# A minibinder on the helical face of a DUF2000 protein

The surface covered by the binder was a largely helical face of a DUF2000 domain-containing protein. Alanine and glycine left parts of it low and smooth, while methionine, tyrosine and the leucine and valine of nearby strands offered larger nonpolar patches. A 68-residue minibinder lay against this face, mainly through its first helix and first strand.

Target sequence: MTPQDTGLRTALVVAKHLPPGVVANATAVLMGHLATRRPALYGAERLADLSGNEHATIRDNVVVLTGRPAQVGKLAAAAREEGLLHAVFSDRGRSWSNEFEKYRAEVAGSEAAQLEIIATGVTGPDPAVRALTKKFSYYA

Starting binder sequence: DDDDLESVTFITDTADPAIAAGGAEAAQNVVRQVLENHDGPRYEFSLSVSRNERDAGAYDVVIEYRRA

The predicted pose of the binder on its target:
Amino acid sequence: MTPQDTGLRTALVVAKHLPPGVVANATAVLMGHLATRRPALYGAERLADLSGNEHATIRDNVVVLTGRPAQVGKLAAAAREEGLLHAVFSDRGRSWSNEFEKYRAEVAGSEAAQLEIIATGVTGPDPAVRALTKKFSYYA
Amino acid sequence: DDDDLESVTFITDTADPAIAAGGAEAAQNVVRQVLENHDGPRYEFSLSVSRNERDAGAYDVVIEYRRA
């Protein structure tokens, strides 16, 4: 139980059968992006006790899930339609990780269907995120 | 031996160092969760957050990990 329950949930949904290193990469990038866009996910204020020790700022309900690639892409569209903060990670993004300008140009010139989306992150009110993600399994 | 070292790198779009650090820590925690769920708690991590030299509104994040 976190001391600062915001009622928010973050789900990072990755395509099935990806190597663990690819999953780690995709989830890191998505989480970094979401956290930057919504700092409240981490409690902007330091958490300290009366002795001056800093304690970890624990996030509400961050979960890593997995599902079929088509469903991962559909989640992004559903999150957009509901106005929830979200981001996607494509195999193309992994290919261009060291060349941001090329990555930006390819994304800007593509429809979602032209990108191989392998992960979608969504954050928002706990019930809304659970409803959108109930079909996915926990990542293991 | 450095052939075991892996890394994840990305850029944060914020000029605020506290927000960049928070996002970087959140990303590292998720990487730890993913890898330790898969392989157990046997990874060492290091986190580097530094201002992007080309864009003052951004920070570079490097998460390095290896099996201990």

All structures and changes in binding described here came from computation, not from experiment. Each candidate was made by substituting binder residues in the incumbent, the best design up to that point.

## 1. Val30Ile and Ile63Val

Val30, in the binder's first helix, rested against target Leu12, Thr27 and Met31, while Ile63, in its third strand, grazed target Ala28. Together, Val30Ile and Ile63Val made for a far worse predicted binder, and the starting design remained the incumbent.

No reliable bound arrangement emerged. The extra carbon at position 30 may have crowded a snug site, although the two substitutions were not separated.

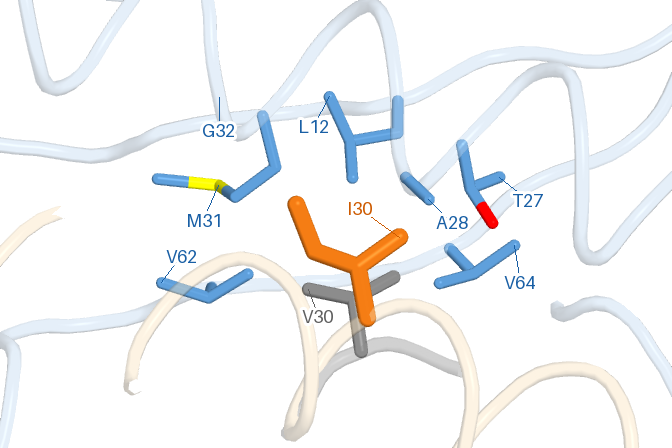
Val30Ile is overlaid on the incumbent's pose, with the old side chain gray, the new one orange, and target residues including Leu12, Thr27 and Met31 blue. Throughout, dashed lines are the polar contacts of just the one model drawn; only those that persist from model to model count as bonds in the text.

## 2. Val31Ala and His38Ser

The binder's helical Val31 lay against target Ala24 and Ala28, and its loop residue His38 met target Pro20. The variant with Val31Ala and His38Ser was predicted to bind more tightly than the incumbent, and both substitutions were carried forward.

Ala31 only brushed the same two alanines, and Ser38 had no lasting contact. Less bulk may have let the helix settle more comfortably, but neither substitution could be credited alone.

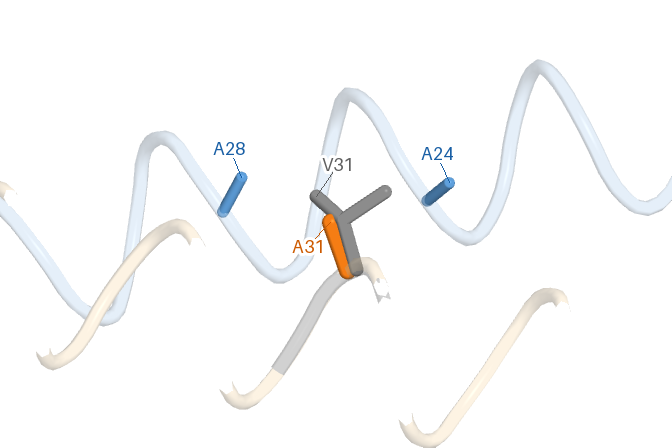
Val31Ala is shown beside target Ala24 and Ala28.

## 3. Glu25His

Glu25, on the binder's helix, had no consistent partner on the target. Glu25His was evaluated for its effect on binding, and the prediction was neutral, so the incumbent stayed.

His25 lay against target Glu54. Elsewhere, binder Thr9 met target Trp96 and the backbone of binder Gly23 formed a hydrogen bond to target Tyr42, while binder Thr14 parted from target Thr36. These rearrangements apparently brought no net benefit.

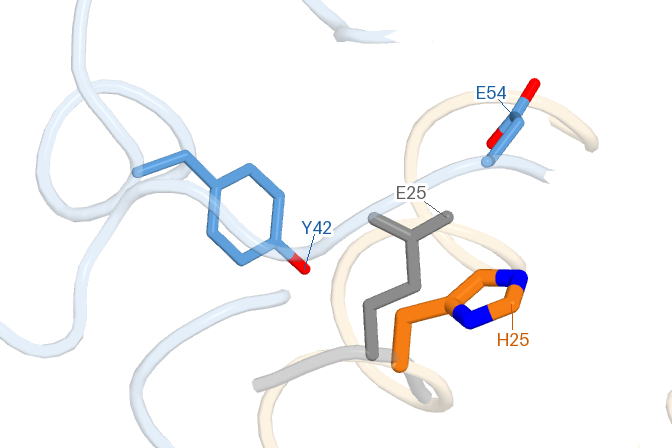
Glu25His is shown with target Tyr42 and Glu54.

## 4. Val8Asn

Val8, in the binder's first strand, leaned on target Asn25. Compared with the incumbent, the binder carrying Val8Asn showed a large loss of predicted affinity.

Asn8 kept that contact and added a hydrogen bond to the same residue. The binder also shifted, bringing its Ile11 against target Phe100 and its Leu35 against target Pro20. The new bond probably did not repay the cost of stripping water from an amide and losing a strand-favoring valine.

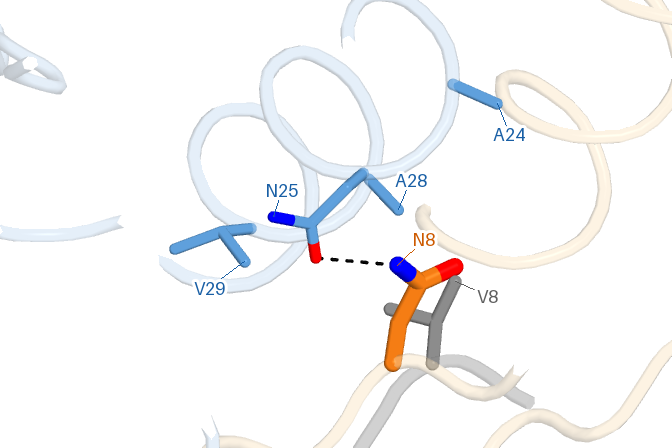
Val8Asn is shown with target Ala24, Asn25, Ala28 and Val29.

## 5. Thr12Tyr

Thr12, farther along the same binder strand, made only glancing contact with target Thr36. With Thr12Tyr, the interface was expected to be far worse than the incumbent's.

The candidate could not be placed on the target with confidence. Light contact need not mean spare room, and the aromatic ring may have been too large to fit beside the target's helix.

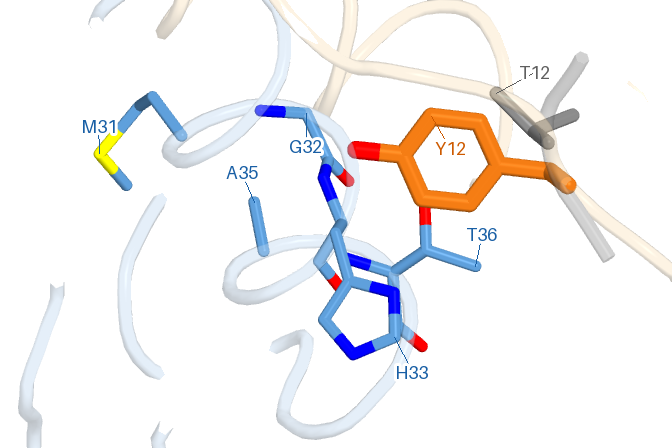
Thr12Tyr is overlaid on the incumbent's pose near target Gly32, His33 and Thr36.

## 6. Thr14Ser and Ala31Met

The binder's loop residue Thr14 rested on target Thr36, and its Ala31 skimmed target Ala24 and Ala28. Thr14Ser with Ala31Met was predicted to hinder binding, and neither was kept.

Ser14 retained only a faint contact with target Thr36, whereas Met31 pressed on both alanines. The lost methyl group, the renewed bulk at position 31, or both could have been responsible.

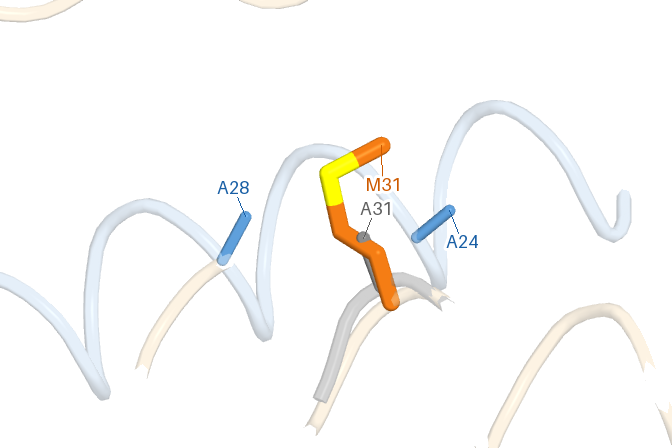
Ala31Met is shown facing target Ala24 and Ala28.

## 7. Glu25Met

Glu25Met put a flexible nonpolar side chain in place of a binder glutamate that lacked steady contact. Against the target, it made for an essentially unchanged binder in the prediction and was not retained.

Met25 grazed target Tyr42, and binder Asn29 came against target Ile58. The methionine probably buried too little surface to matter.

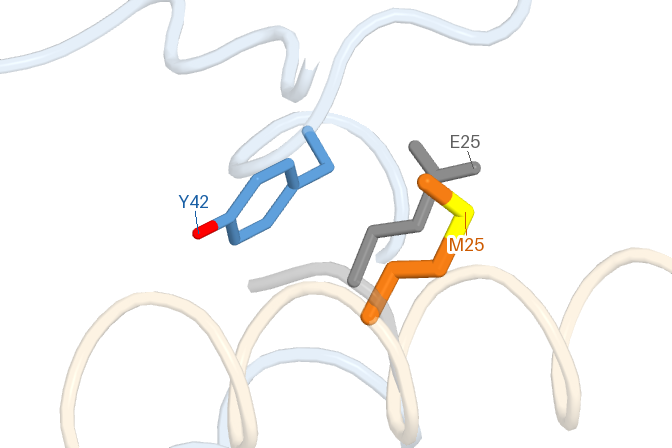
Glu25Met is shown near target Tyr42.

## 8. Asn29Ala and Val30Ala

In the incumbent's helix, Asn29 had no regular partner, while Val30 sat against target Leu12, Thr27 and Met31. The variant with Asn29Ala and Val30Ala was predicted to bind far less tightly than the incumbent.

Its placement was uncertain. Trimming valine to alanine plausibly left a hollow in a nonpolar contact, though an effect of Asn29Ala could not be excluded.

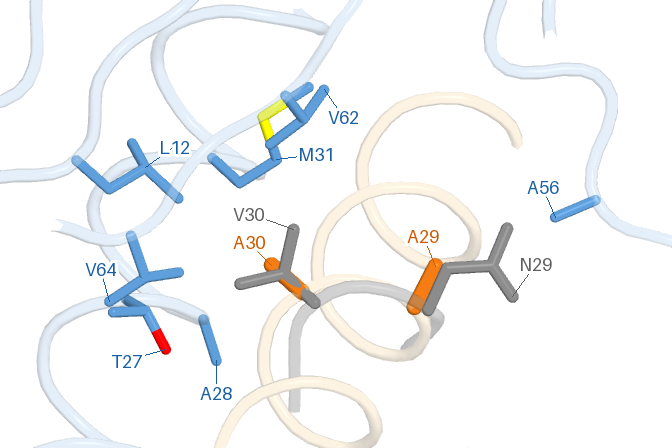
Asn29Ala and Val30Ala are shown with target residues including Leu12, Thr27, Met31 and Ala56.

## 9. Ala27Ser

The binder's helical Ala27 met target Ala28, one small nonpolar residue against another. Ala27Ser was evaluated, and the computed verdict was strongly unfavorable.

No dependable complex was obtained. Serine adds only a hydroxyl group, which suggested that this spot lacked either the room for it or a hydrogen-bond partner to replace water.

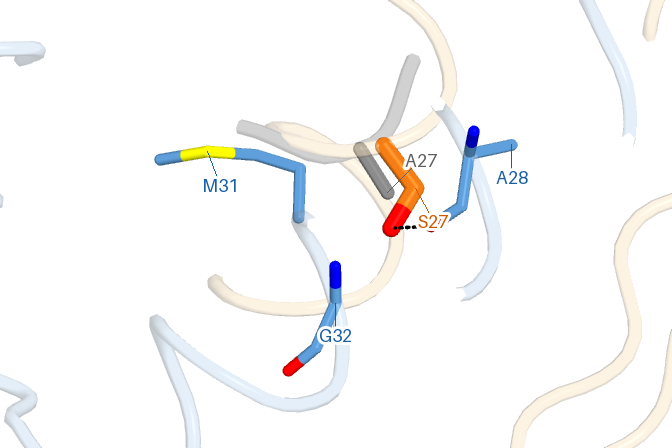
Ala27Ser is shown with target Ala28, Met31 and Gly32.

## 10. Asn29Trp

Asn29Trp introduced a large ring where the binder had no persistent contact with the target. Relative to the incumbent, this candidate showed a steep fall in predicted affinity.

The model gave no trustworthy pose, and the asparagine's contacts did not explain the result. The rigid indole may have reached far enough to obstruct docking.

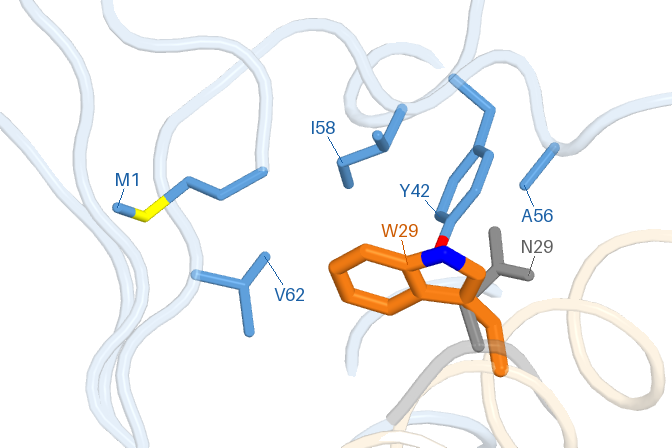
Asn29Trp is shown with target residues including Tyr42, Ala56, Ile58 and Val62.

## 11. Glu25Gln

Glu25Gln removed the charge from the binder's unengaged glutamate while preserving its shape. The predicted interface was about equal to that of the incumbent, which was retained.

Gln25 likewise found no steady partner. Taken with histidine and methionine, this suggested that position 25 lay at a tolerant edge where negative charge mattered little.

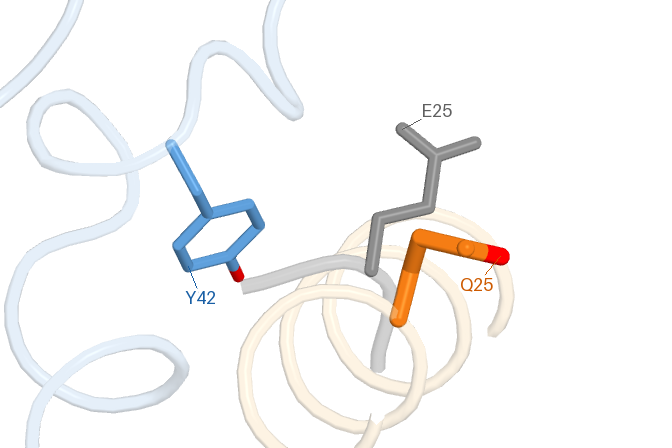
Glu25Gln is shown beside target Tyr42.

## 12. Ile19Pro

Ile19, early in the binder's helix, lay across target Thr36 and Pro39. For this binder, Ile19Pro was predicted to hinder binding severely.

The bound position could not be established. Proline has less nonpolar reach than isoleucine and restricts the backbone, so it may have both weakened the contact and distorted the helix.

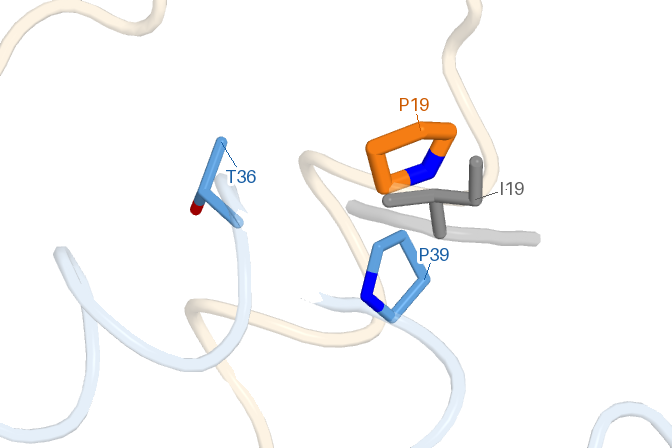
Ile19Pro is shown with target Thr36 and Pro39.

## 13. Val30Leu

Val30Leu altered only the binder residue held by target Leu12, Thr27 and Met31. It made for a much poorer predicted binder than the incumbent.

No convincing pose resulted. Since leucine is also nonpolar, shape was the likely difficulty. The earlier isoleucine and alanine candidates, though each carried a second substitution, were also consistent with a site sized for valine.

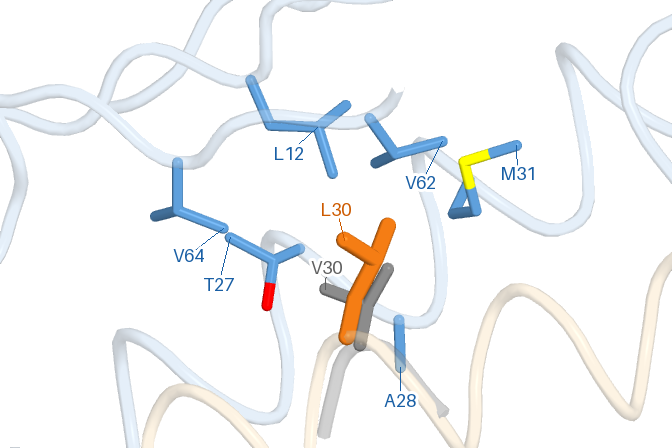
Val30Leu is overlaid on the incumbent's pose among target Leu12, Thr27, Met31, Val62 and Val64.

## 14. Asn29Arg

Asn29Arg placed a long, positively charged side chain at a binder position with no stable target contact. Its effect on binding was computed to be neutral, and it was not adopted.

Arg29 stayed unengaged as well. A flexible, water-loving arginine could presumably turn toward solvent, an escape less available to the rigid tryptophan.

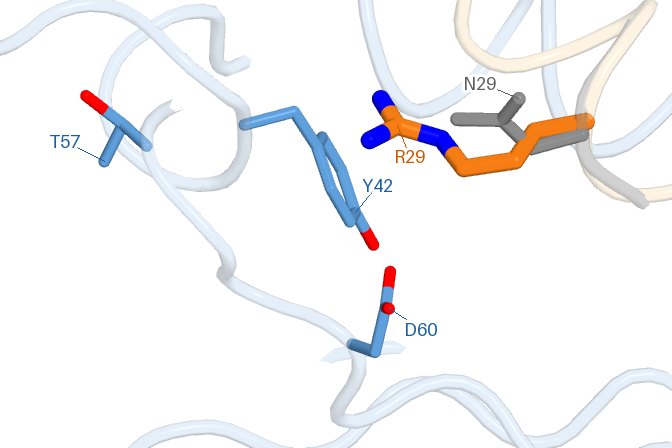
Asn29Arg is shown with target Tyr42, Thr57 and Asp60.

## 15. Ala31Gln

Binder Ala31 lightly touched target Ala24 and Ala28. The Ala31Gln variant was expected to bind much less tightly than the incumbent.

It had no well-defined place on the target. Glutamine probably brought both excess bulk and an unsatisfied amide to two methyl groups. A preference for smallness here also fitted the valine and methionine comparisons, although neither had isolated this position.

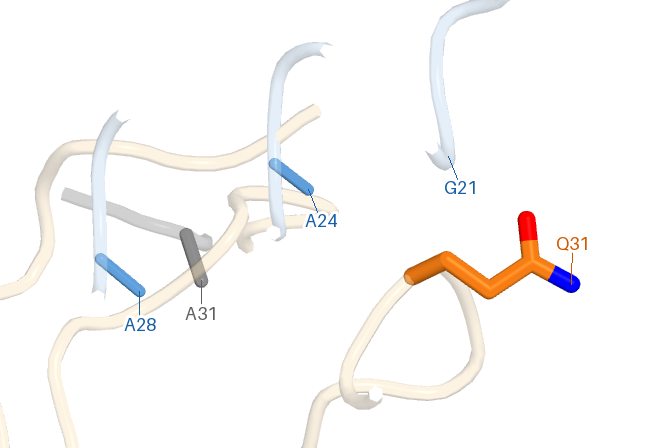
Ala31Gln is overlaid on the incumbent's pose near target Gly21, Ala24 and Ala28.

## 16. Gly23Ala

Gly23, within the binder's helix, scarcely reached target Gly32, Ala35 and Thr36. In comparison with the incumbent, the binder carrying Gly23Ala showed a gain in predicted affinity and became the new incumbent.

Ala23 nestled against all three residues. Its methyl group probably filled a shallow space beside the target's glycine, and alanine's greater tendency to form helices may also have helped.

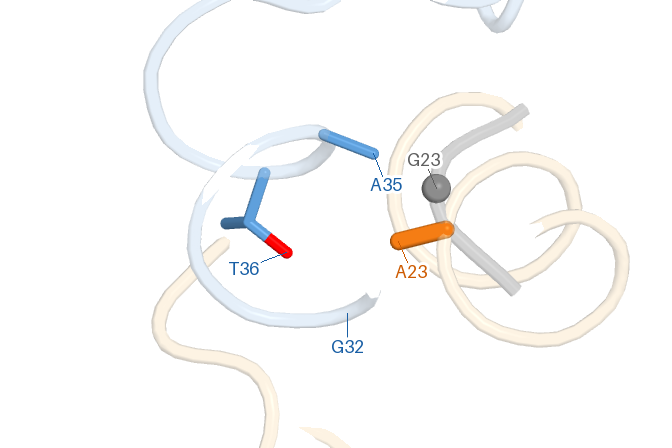
Gly23Ala is shown with target Gly32, Ala35 and Thr36.

## 17. Ala18Gly and Ala27Asp

On the binder's helix, Ala18 brushed target Ala44 and Ala27 rested on target Ala28. With Ala18Gly and Ala27Asp, the modelled interface was far worse than the incumbent's.

No reliable pose was found. Burying a charge where even serine had been disfavored was a likely cause, but glycine could also have loosened the helix.

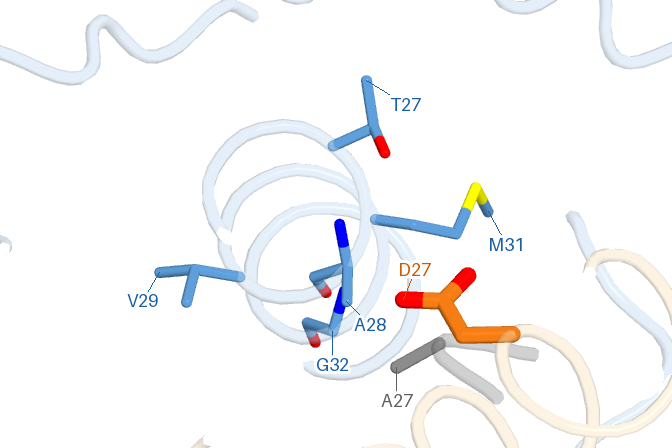
Ala27Asp is overlaid on the incumbent's pose near target Thr27, Ala28, Met31 and Gly32.

## 18. Ala26Phe and Gln33Arg

The binder's helical Ala26 sat against target Met31 and Tyr42, while its Gln33 skirted the target strand at Val62, Val63 and Val64. Ala26Phe with Gln33Arg was predicted to hinder binding greatly.

The complex was too uncertain for contacts to be read. Phenylalanine may have overfilled the alanine's space, or arginine may have been ill suited to the nonpolar strand.

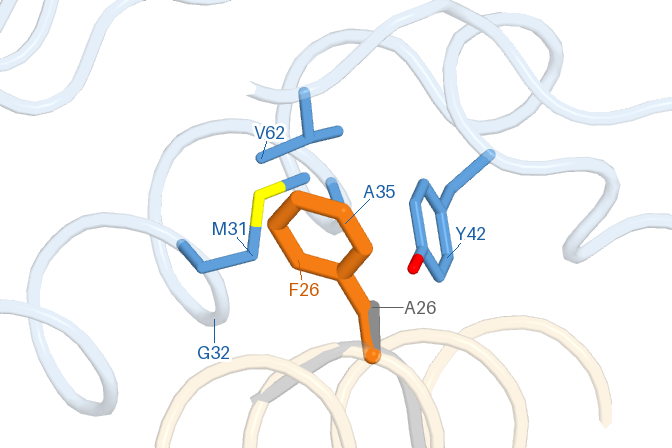
Ala26Phe is overlaid on the incumbent's pose near target Met31, Ala35 and Tyr42.

## 19. Asn37Asp and Ile63Lys

The binder's loop residue Asn37 had no lasting target contact, and its strand residue Ile63 just reached target Ala28. Asn37Asp and Ile63Lys made for a far worse predicted binder, and the incumbent stood.

No confident placement emerged, and the sparse original contacts explained little. Lysine may have brought charge to a nonpolar surface or disturbed the binder's own fold, though the aspartate's share remained unknown.

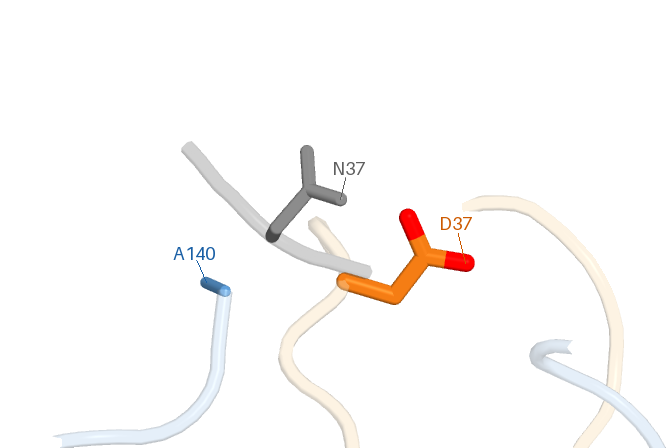
Asn37Asp is overlaid on the incumbent's pose near target Ala140.

## The resulting design

The best design carried Gly23Ala, Val31Ala and His38Ser. It was predicted to bind far better than the starting design, and its interface was modelled with confidence.

Final binder sequence: DDDDLESVTFITDTADPAIAAGAAEAAQNVARQVLENSDGPRYEFSLSVSRNERDAGAYDVVIEYRRA

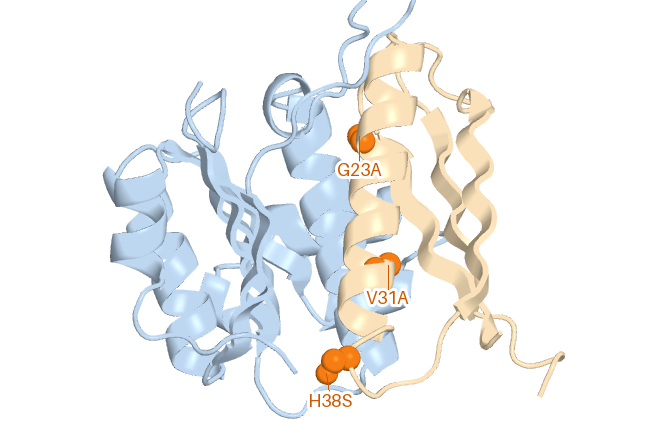
The whole final complex is shown with the target pale blue, the binder pale orange, and the side chains that differ from the start as orange spheres.

## What the predictions favored

The predictions favored a close-fitting, nonpolar binder helix with small residues facing the target's helix. Binder Ala23 covered target Gly32, Ala35 and Thr36, binder Ala27 met target Ala28, and binder Ala26 lay against target Met31 and Tyr42. Alanine also appeared the best choice tried at position 31. At position 30, valine was the preferred fit for target Leu12, Thr27 and Met31.

Larger nonpolar side chains flanked this center, with binder Ile19 on target Thr36 and Pro39, and binder Val8 on target Asn25. Binder Val34 spanned target Val23, Ala24, Thr27, Val64 and Tyr139, and the binder's Phe10, Ile11, Thr14 and Leu35 completed the interface, although none of these five binder positions was tested alone. At the margins, position 25 accepted varied chemistry without predicted gain, and position 29 tolerated arginine but not tryptophan.

The predictions disfavored polar replacements at positions 8, 27 and 31, tyrosine at 12, proline at 19 and leucine at 30. An extra hydrogen bond or a bigger side chain was no assurance of improvement. On this surface they favored compact nonpolar groups, just large enough to fill the space available.